# Reshaping a Two-Helix Contact on a Cupin Domain

The target is a cupin type-2 domain-containing protein from an Alphaproteobacteria bacterium; cupins are known for their small β-barrel fold. The binder is an 83-residue minibinder.

Target sequence: MADVGTKVIFEDDEVKVWNLIIDPGEASGMHTHGHNYFYYVVEGTNLEIHREDGTIDTVTMQPGDVVGGKEGSTHDAKNIGDTRFRNVLVEMKSS

Starting binder sequence: QSAPEKLVKRLKAIFKAIVRDIYEDYPDVPPERFAEQVRRLLAALREFYGGRGEAAEAVLSEFEGFIDRVARGEEDVEEYLRQ

Co-folded model of the target and the binder:
């Protein structure tokens, strides 16, 4: 199971912050989010999202987009566009 | 340390970490373009950390002021990151 991001840029007892960088033609890898999260898109692309149930969706990400997600979601994000995808993802360790 | 003080410290650390991360990836980007990226990210932080008390709101407003000064060429981002 892959990590939800490329590099941890901050962590304390309640939050974990990652950057994610996916070059054209690469993928994040299938990953499961262990916490509720949101991310902000720094550099956009066209992503192909492969979900655990086999569904596949295409999403166009623009700089400035904010995406929220829930603990337990599992997917793989594939960069099928021509530009690098970059986000900053915040995991909220609250419970 | 009180809960509001802990949140303020966390927000300051998160903001600095994000500024560092973006700044290191875009070393030659004009100040207005850099500020645009950080401002959009700050809006995301406000969406998820806003409404958590006056101390948190004040810090978020301080970040907005900081990045506005960066856009105008009135802040030294490298100096900020060295602190």
């Amino acid at each position: 199971m892959a990590d939800v991001g490329t590099k941890v840029i901050f962590e304390d007892d309640e939050v974990k912050v990652w950057n994610l960088i996916i070059d054209p033609g690469e993928a994040s890898g299938m990953h499961t989010h262990g916490h509720n999260y949101f991310y902000y898109v720094v550099e956009g692309t066209n992503l192909e999202i492969h979900r655990e149930d086999g569904t596949i969706d295409t999403v166009t990400m623009q700089p400035g987009d904010v995406v929220g997600g829930k603990e337990g979601s599992t997917h793989d994000a594939k960069n099928i566009g021509d530009t690098r995808f970059r986000n900053v993802l915040v995991e909220m360790k609250s419970s | 340390q009180s809960a509001p003080e802990k949140l303020v410290k966390r927000l300051k650390a998160i903001f600095k970490a994000i500024v560092r991360d973006i700044y290191e990836d875009y070393p030659d980007v004009p100040p207005e373009r850099f500020a645009e990226q950080v401002r959009r990210l700050l809006a995301a932080l406000r969406e998820f950390y806003g409404g958590r008390g006056e101390a948190a709101e004040a810090v978020l407003s301080e970040f907005e002021g900081f990045i506005d000064r960066v856009a105008r060429g009135e802040e030294d981002v490298e100096e900020y990151l060295r602190q």

Nothing here was measured: the structures are predicted, and the binding verdicts derive from scores computed on the interfaces of those predictions.

The site combines β-strands with nearby loops. Target residues D12, D13 and E14 form an acidic patch, while K7, R84 and R86 supply positive charge. Between them lie hydrophobic and aromatic side chains, including F10, V15, F38, Y40, V42, V66, V88 and M92. In the starting model, binder helix 1 sets R10 against the acidic patch, A13, I14 and I18 against F10, V15 and V88, and D21 and D25 beside R86. Y26, in the loop that follows, meets V42 and E43. Helix 2 lays R40, L41, A44 and F48 across Y40, G64, F38 and V66.

Each step below changes the parent, meaning the best design so far.

## Step 1: I22L + A44L

The substitutions I22L, on helix 1, and A44L, on helix 2, leave predicted binding essentially unchanged, so the parent stays. I22 makes only slight contact with target R86, whereas L22 reaches V42. A44 rests on Y40, and L44 covers both Y40 and V66. The added hydrophobic contact is probably too modest to matter, or is offset elsewhere.

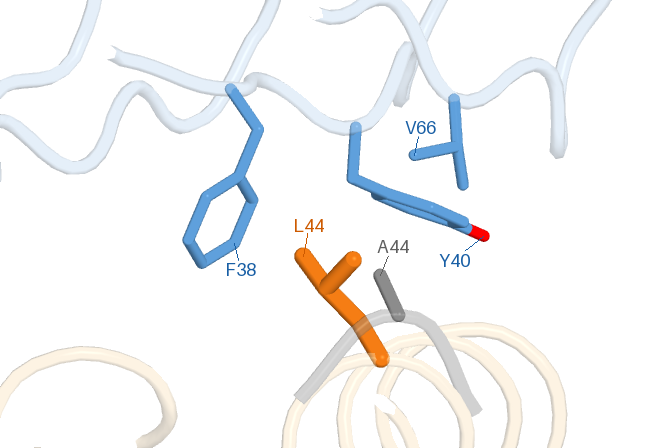
A44L beside target residues F38, Y40 and V66 (blue), with the old side chain in gray and the new one in orange. Here and below, any dashes link polar atoms that lie close in one sampled model; some don't hold up in repeat predictions, and the text doesn't count them.

## Step 2: F48I

F48I, on helix 2, is disfavored by the calculation, and the parent is kept. F48 lies against target F38 and V66; I48 retains only F38, although A44 picks up V66. D21 also loses its packing on N19. A likely reason is that isoleucine is smaller than phenylalanine and has no aromatic ring to offer F38.

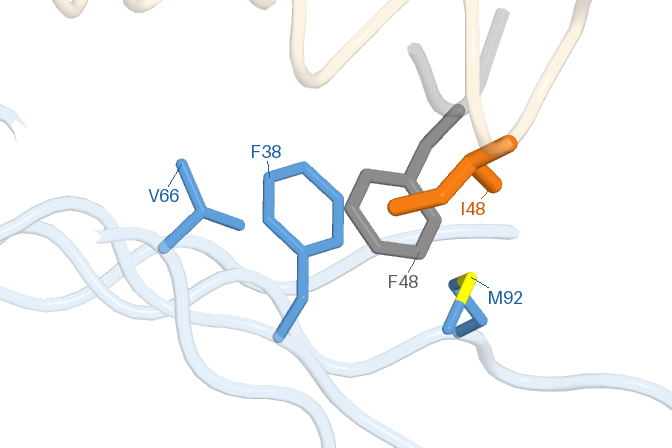
F48I near target residues F38, V66 and M92.

## Step 3: I18E + A44Y

Together, I18E on helix 1 and A44Y on helix 2 bring a large predicted loss, and the parent remains. I18 packs against target V88 and A44 against Y40. The model of the variant is too uncertain to assign new contacts to either residue. A charged glutamate facing V88 is plausibly unfavorable, but the pair cannot be separated, so tyrosine's share is unknown.

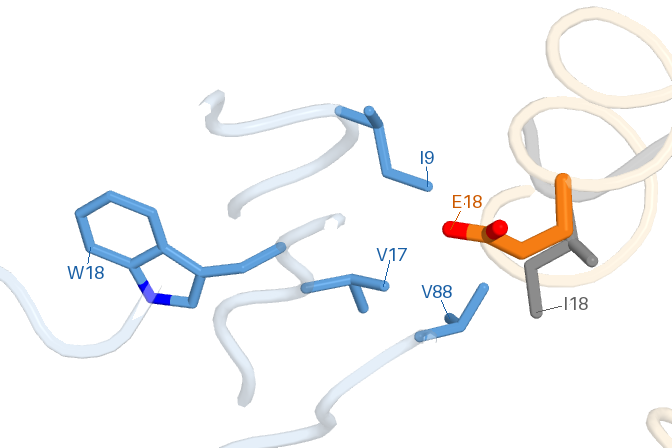
I18E near target residues I9, V17, W18 and V88, with the variant laid onto the earlier design's pose.

## Step 4: R40G

With R40G, on helix 2, the modelled interface improves greatly, and this design becomes the parent. R40 packs on target Y40 and G64, while G40 makes only a faint contact with Y40. Elsewhere, I22 gains V42, Y26 gains R86 and A44 gains V66, though R10 loses its salt bridge with E14. Perhaps removing a long, charged side chain lets its neighbors settle closer; the contacts alone do not prove it.

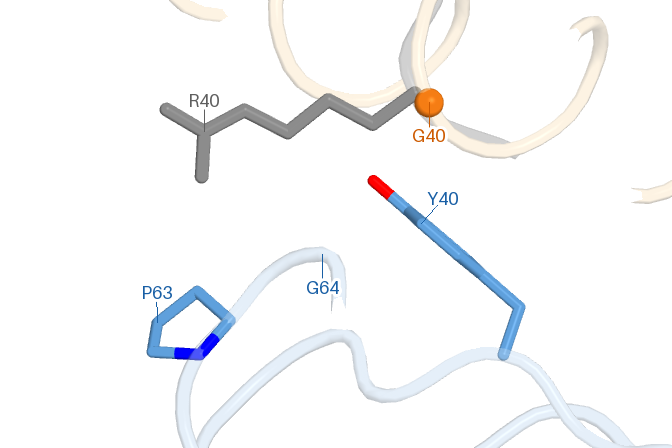
R40G near target residues Y40, P63 and G64.

## Step 5: R10L + F48D

R10L, on helix 1, and F48D, on helix 2, are together predicted to be strongly harmful; the parent stands. R10 forms salt bridges with target D12 and D13, which L10 cannot, though it still packs on E14 and V15. D48 sits against F38 and M92, where F48 met F38. Both changes look poorly matched in charge, an inference that does not divide the loss between them.

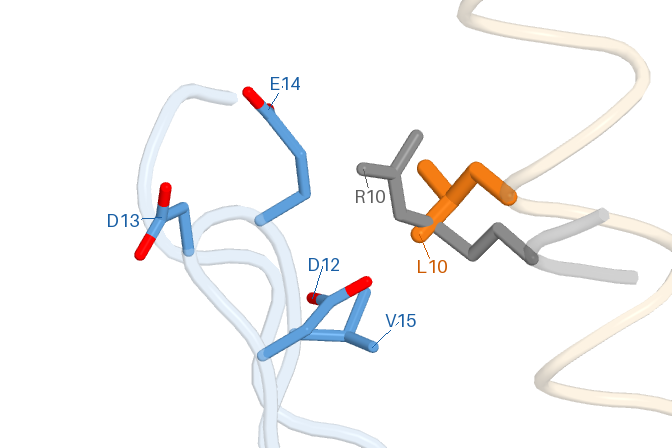
R10L near target residues D12, D13, E14 and V15.

## Step 6: I14V + D21H

I14V and D21H, both on helix 1, are predicted to bind far more weakly, and the parent is retained. V14 keeps target F10 and V17 but gives up V15. D21 has a salt bridge with R86 and a hydrogen bond to N19; H21 still hydrogen-bonds to both residues, without the salt bridge. Losing the negative charge beside R86 may be costly, though I14V could contribute.

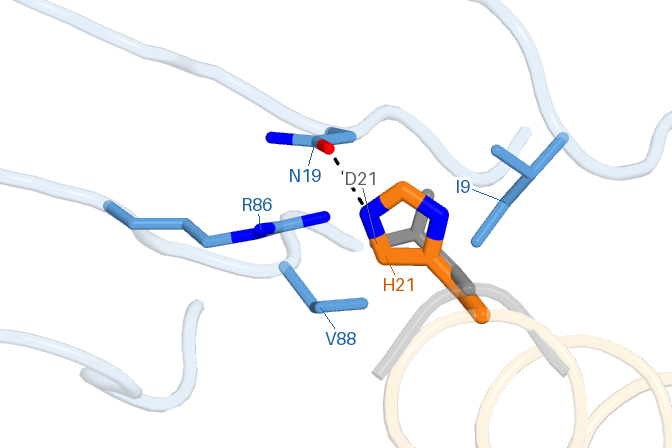
D21H near target residues I9, N19, R86 and V88.

## Step 7: D25E + F48M

For D25E, at the end of helix 1, and F48M, on helix 2, the calculation gives a large predicted loss, so the parent does not change. E25 preserves the salt bridges with target R84 and R86. M48 keeps F38 and adds M92, yet L41 loses Y40 and Y49 loses F38. The missing aromatic ring at position 48 may matter, but the longer acid at 25 cannot be excluded.

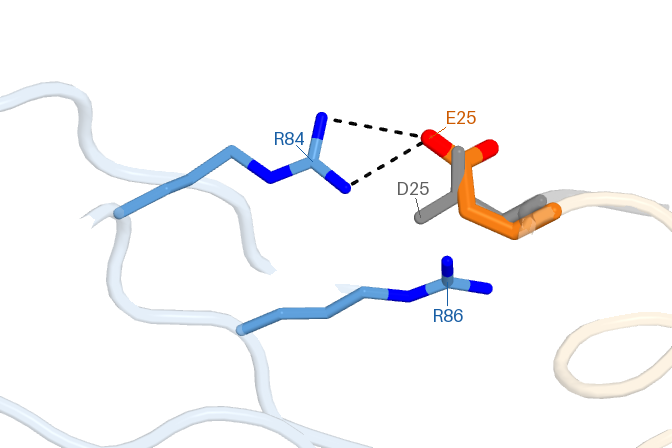
D25E near target residues R84 and R86.

## Step 8: F48Y

F48Y, on helix 2, is predicted to be harmless but no better, and the parent is not replaced. Y48 still packs on target F38 and also reaches M92. Tyrosine retains the aromatic ring, which probably explains why the change is tolerated.

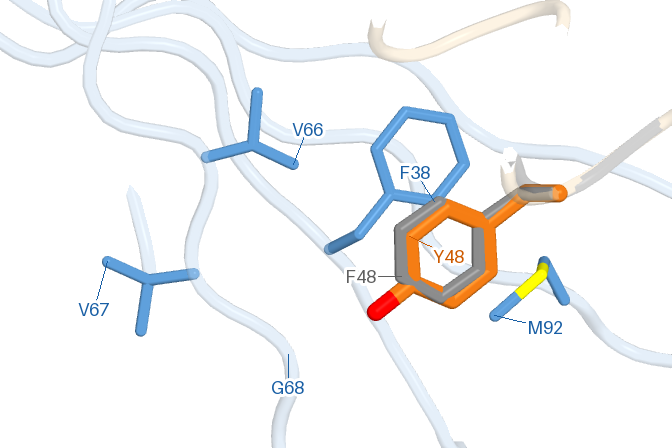
F48Y near target residues F38, V66, V67, G68 and M92.

## Step 9: D21Y

Tested alone, D21Y on helix 1 causes a large predicted loss, and the parent holds. D21 pairs with target R86 through a salt bridge and hydrogen-bonds to N19. Y21 packs on N19, R86 and V88 and hydrogen-bonds to R86, but its neutral side chain cannot form the salt bridge. D25 also loses its salt bridge with R84. The likeliest cause is the lost charge.

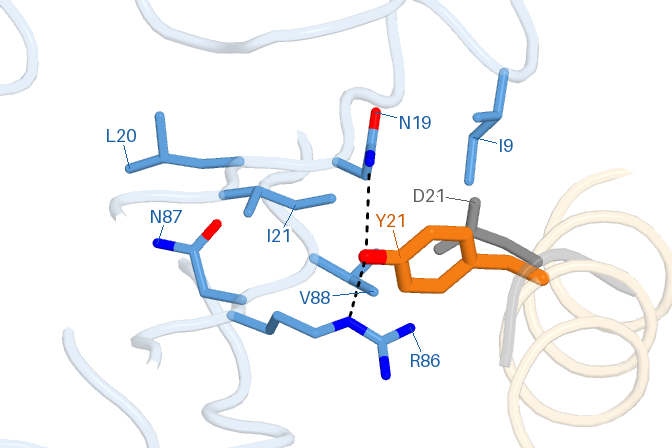
D21Y near target residues I9, N19, L20, I21, R86, N87 and V88.

## Step 10: A13V

A13V, on helix 1, is strongly disfavored by the calculation, leaving the parent in place. Both alanine and valine pack on target F10, so the direct contact is preserved. At a distance, D21 loses N19 and I22 loses V42. Valine's extra bulk may push the helix slightly out of place.

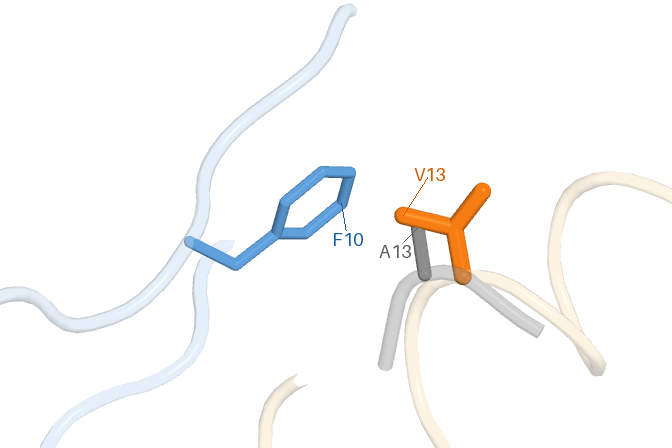
A13V near target residue F10.

## Step 11: Y26K + A44W

Y26K, in the loop, and A44W, on helix 2, are together predicted to bind far more weakly, and the parent is unchanged. Y26 packs on target V42, E43 and R86; K26 has a salt bridge with E43 but lies near the like-charged R84. W44 spreads over F38, Y39, Y40, V66, V88 and V90, while I14, I18 and I22 each lose a contact. The large tryptophan may displace helix 1, though lysine may share the blame.

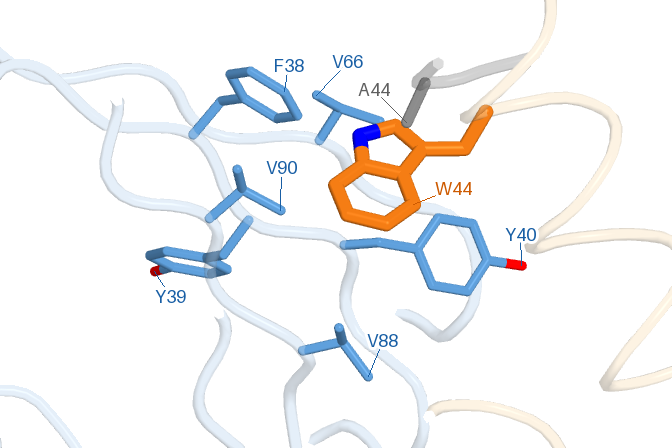
A44W near target residues F38, Y39, Y40, V66, V88 and V90.

## Step 12: I22L + F48Y

I22L, on helix 1, and F48Y, on helix 2, give a predicted gain, and the design carrying both becomes the parent. L22 packs on target V42, as I22 does. Y48 holds F38 and adds M92, and L41 gains V88. Some contacts disappear, including Y26 with R86. The wider reach of Y48 may help, but F48Y alone made no difference, so the gain belongs to the pair.

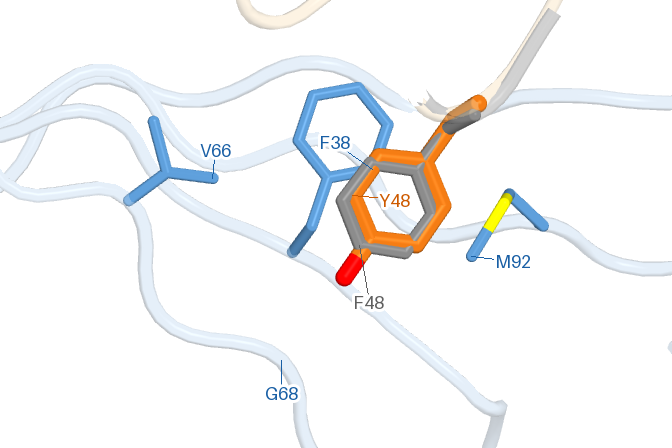
F48Y near target residues F38, V66, G68 and M92.

## Step 13: D25T + Y26W

D25T, on helix 1, and Y26W, in the loop, make the modelled interface deteriorate, so the parent is kept. D25 forms salt bridges with target R84 and R86; T25 has only a hydrogen bond to R86. W26 keeps V42 and a hydrogen bond to E43 but loses the one to R84. Weaker pairing with the two arginines is a reasonable explanation, without isolating either substitution.

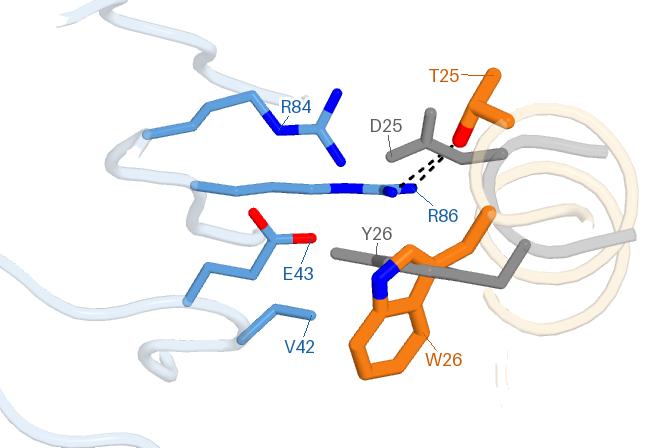
D25T and Y26W near target residues V42, E43, R84 and R86.

## Step 14: Q37M + A43R

Q37M and A43R, both on helix 2, are favored by the calculation, and the resulting design is the new parent. Q37 only grazes target Y40 and V42; M37 makes a hydrogen bond to Y40 through its own backbone. A43 has no steady contact, whereas the side chain of R43 hydrogen-bonds to the backbone of G64 and packs on V66. D21 also gains a salt bridge with K7. The new polar contact from R43 may contribute, but the pair was not split.

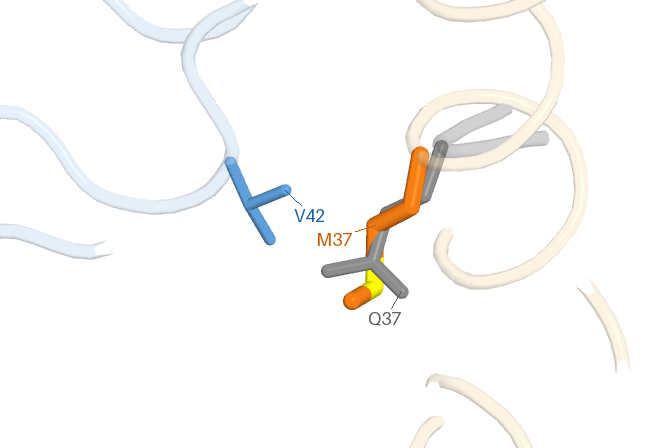
Q37M near target residue V42.

## Step 15: I18W + D21I

I18W and D21I, both on helix 1, are predicted to be severely harmful together, and the parent stays. W18 adds target F38 and V90 to the V17 and V88 contacts of I18. I21 packs on I9 and N19 but forfeits the salt bridges of D21 with K7 and R86, and its hydrogen bond to N19. Removing that acid probably hurts; the effect of tryptophan remains unresolved.

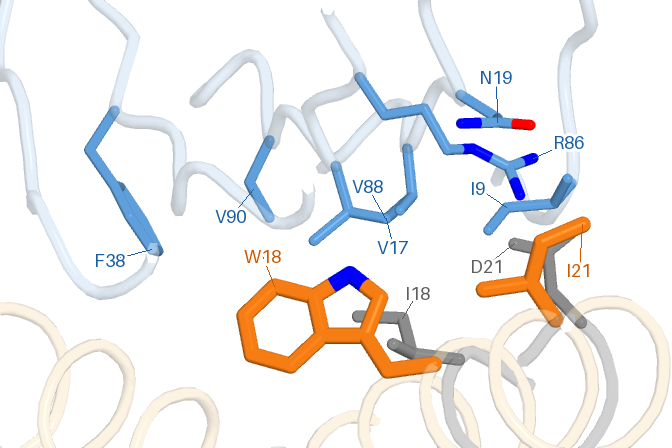
I18W and D21I near target residues I9, V17, N19, F38, R86, V88 and V90.

## Step 16: A44M + Y48W

A44M and Y48W, both on helix 2, are predicted to bind more weakly, and the parent is retained. M44 extends from target F38 and V66 to Y39, Y40 and V90, but W48 keeps F38 and loses M92. D21 and D25 both lose salt bridges with K7. The larger side chains may shift the helices, though neither can be singled out.

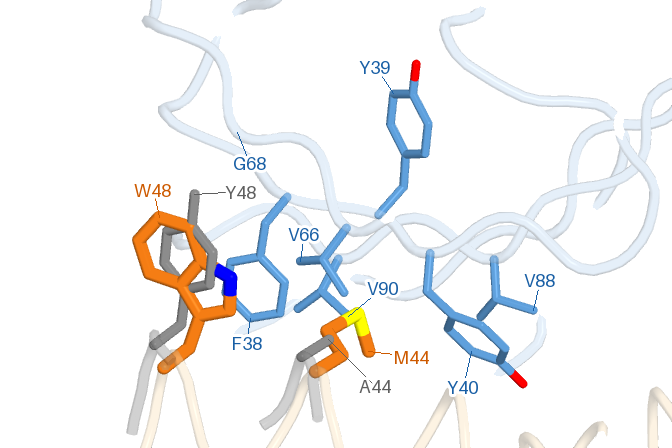
A44M and Y48W near target residues F38, Y39, Y40, V66, G68, V88 and V90.

## The final design

The best design is the parent from Step 14, carrying I22L, Q37M, R40G, A43R and F48Y. It shows a large predicted gain over the starting binder.

Final binder sequence: QSAPEKLVKRLKAIFKAIVRDLYEDYPDVPPERFAEMVRGLLRALREYYGGRGEAAEAVLSEFEGFIDRVARGEEDVEEYLRQ

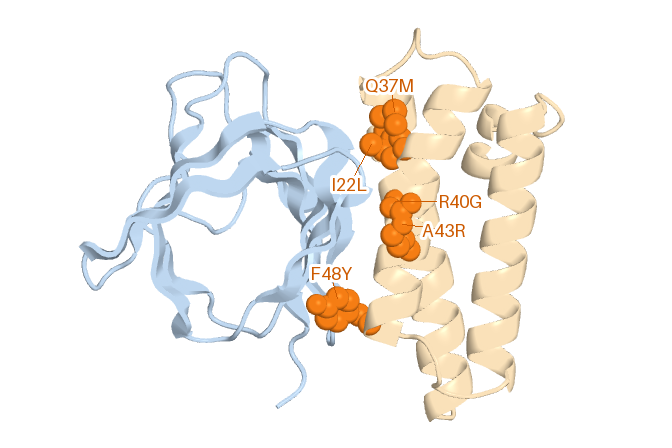
The whole final complex, target in pale blue and binder in pale orange, with the side chains that differ from the start as orange spheres.

## What this target wants from a binder

The predictions favor matching charge at both ends of helix 1. R10 suits target D12 and D13, though its replacement was tried only alongside F48D. Position 21 gives the firmer lesson: histidine, tyrosine and isoleucine all accompany large predicted losses, and tyrosine does so alone. An aspartate there can pair with K7 and R86. An acid at 25 also suits the arginines, but its trials were all paired.

Between these charges, helix 1 needs compact hydrophobic residues. Alanine at 13 fits F10, and even valine is strongly disfavored. Isoleucine at 18 suits V17 and V88; glutamate and tryptophan both appeared in much weaker pairs. Leucine at 22 is acceptable against V42.

On helix 2, an aromatic residue at 48 should face F38. Phenylalanine and tyrosine perform alike when exchanged alone, isoleucine is worse, and tryptophan remains uncertain. Alanine at 44 is the cautious choice, since no larger residue there brought a predicted gain, though all were tested in pairs. Glycine at 40 is strongly favored over arginine, while methionine at 37 and arginine at 43 are supported only together. Tyrosine at 26 serves V42 and E43 in the loop, again with paired evidence.

The broad caution is that more contact is not necessarily better: tryptophan at 44 touches many target residues in a design predicted to bind far more weakly. The calculations favor keeping the charge pairs and the close fit of the helices over simply adding bulk.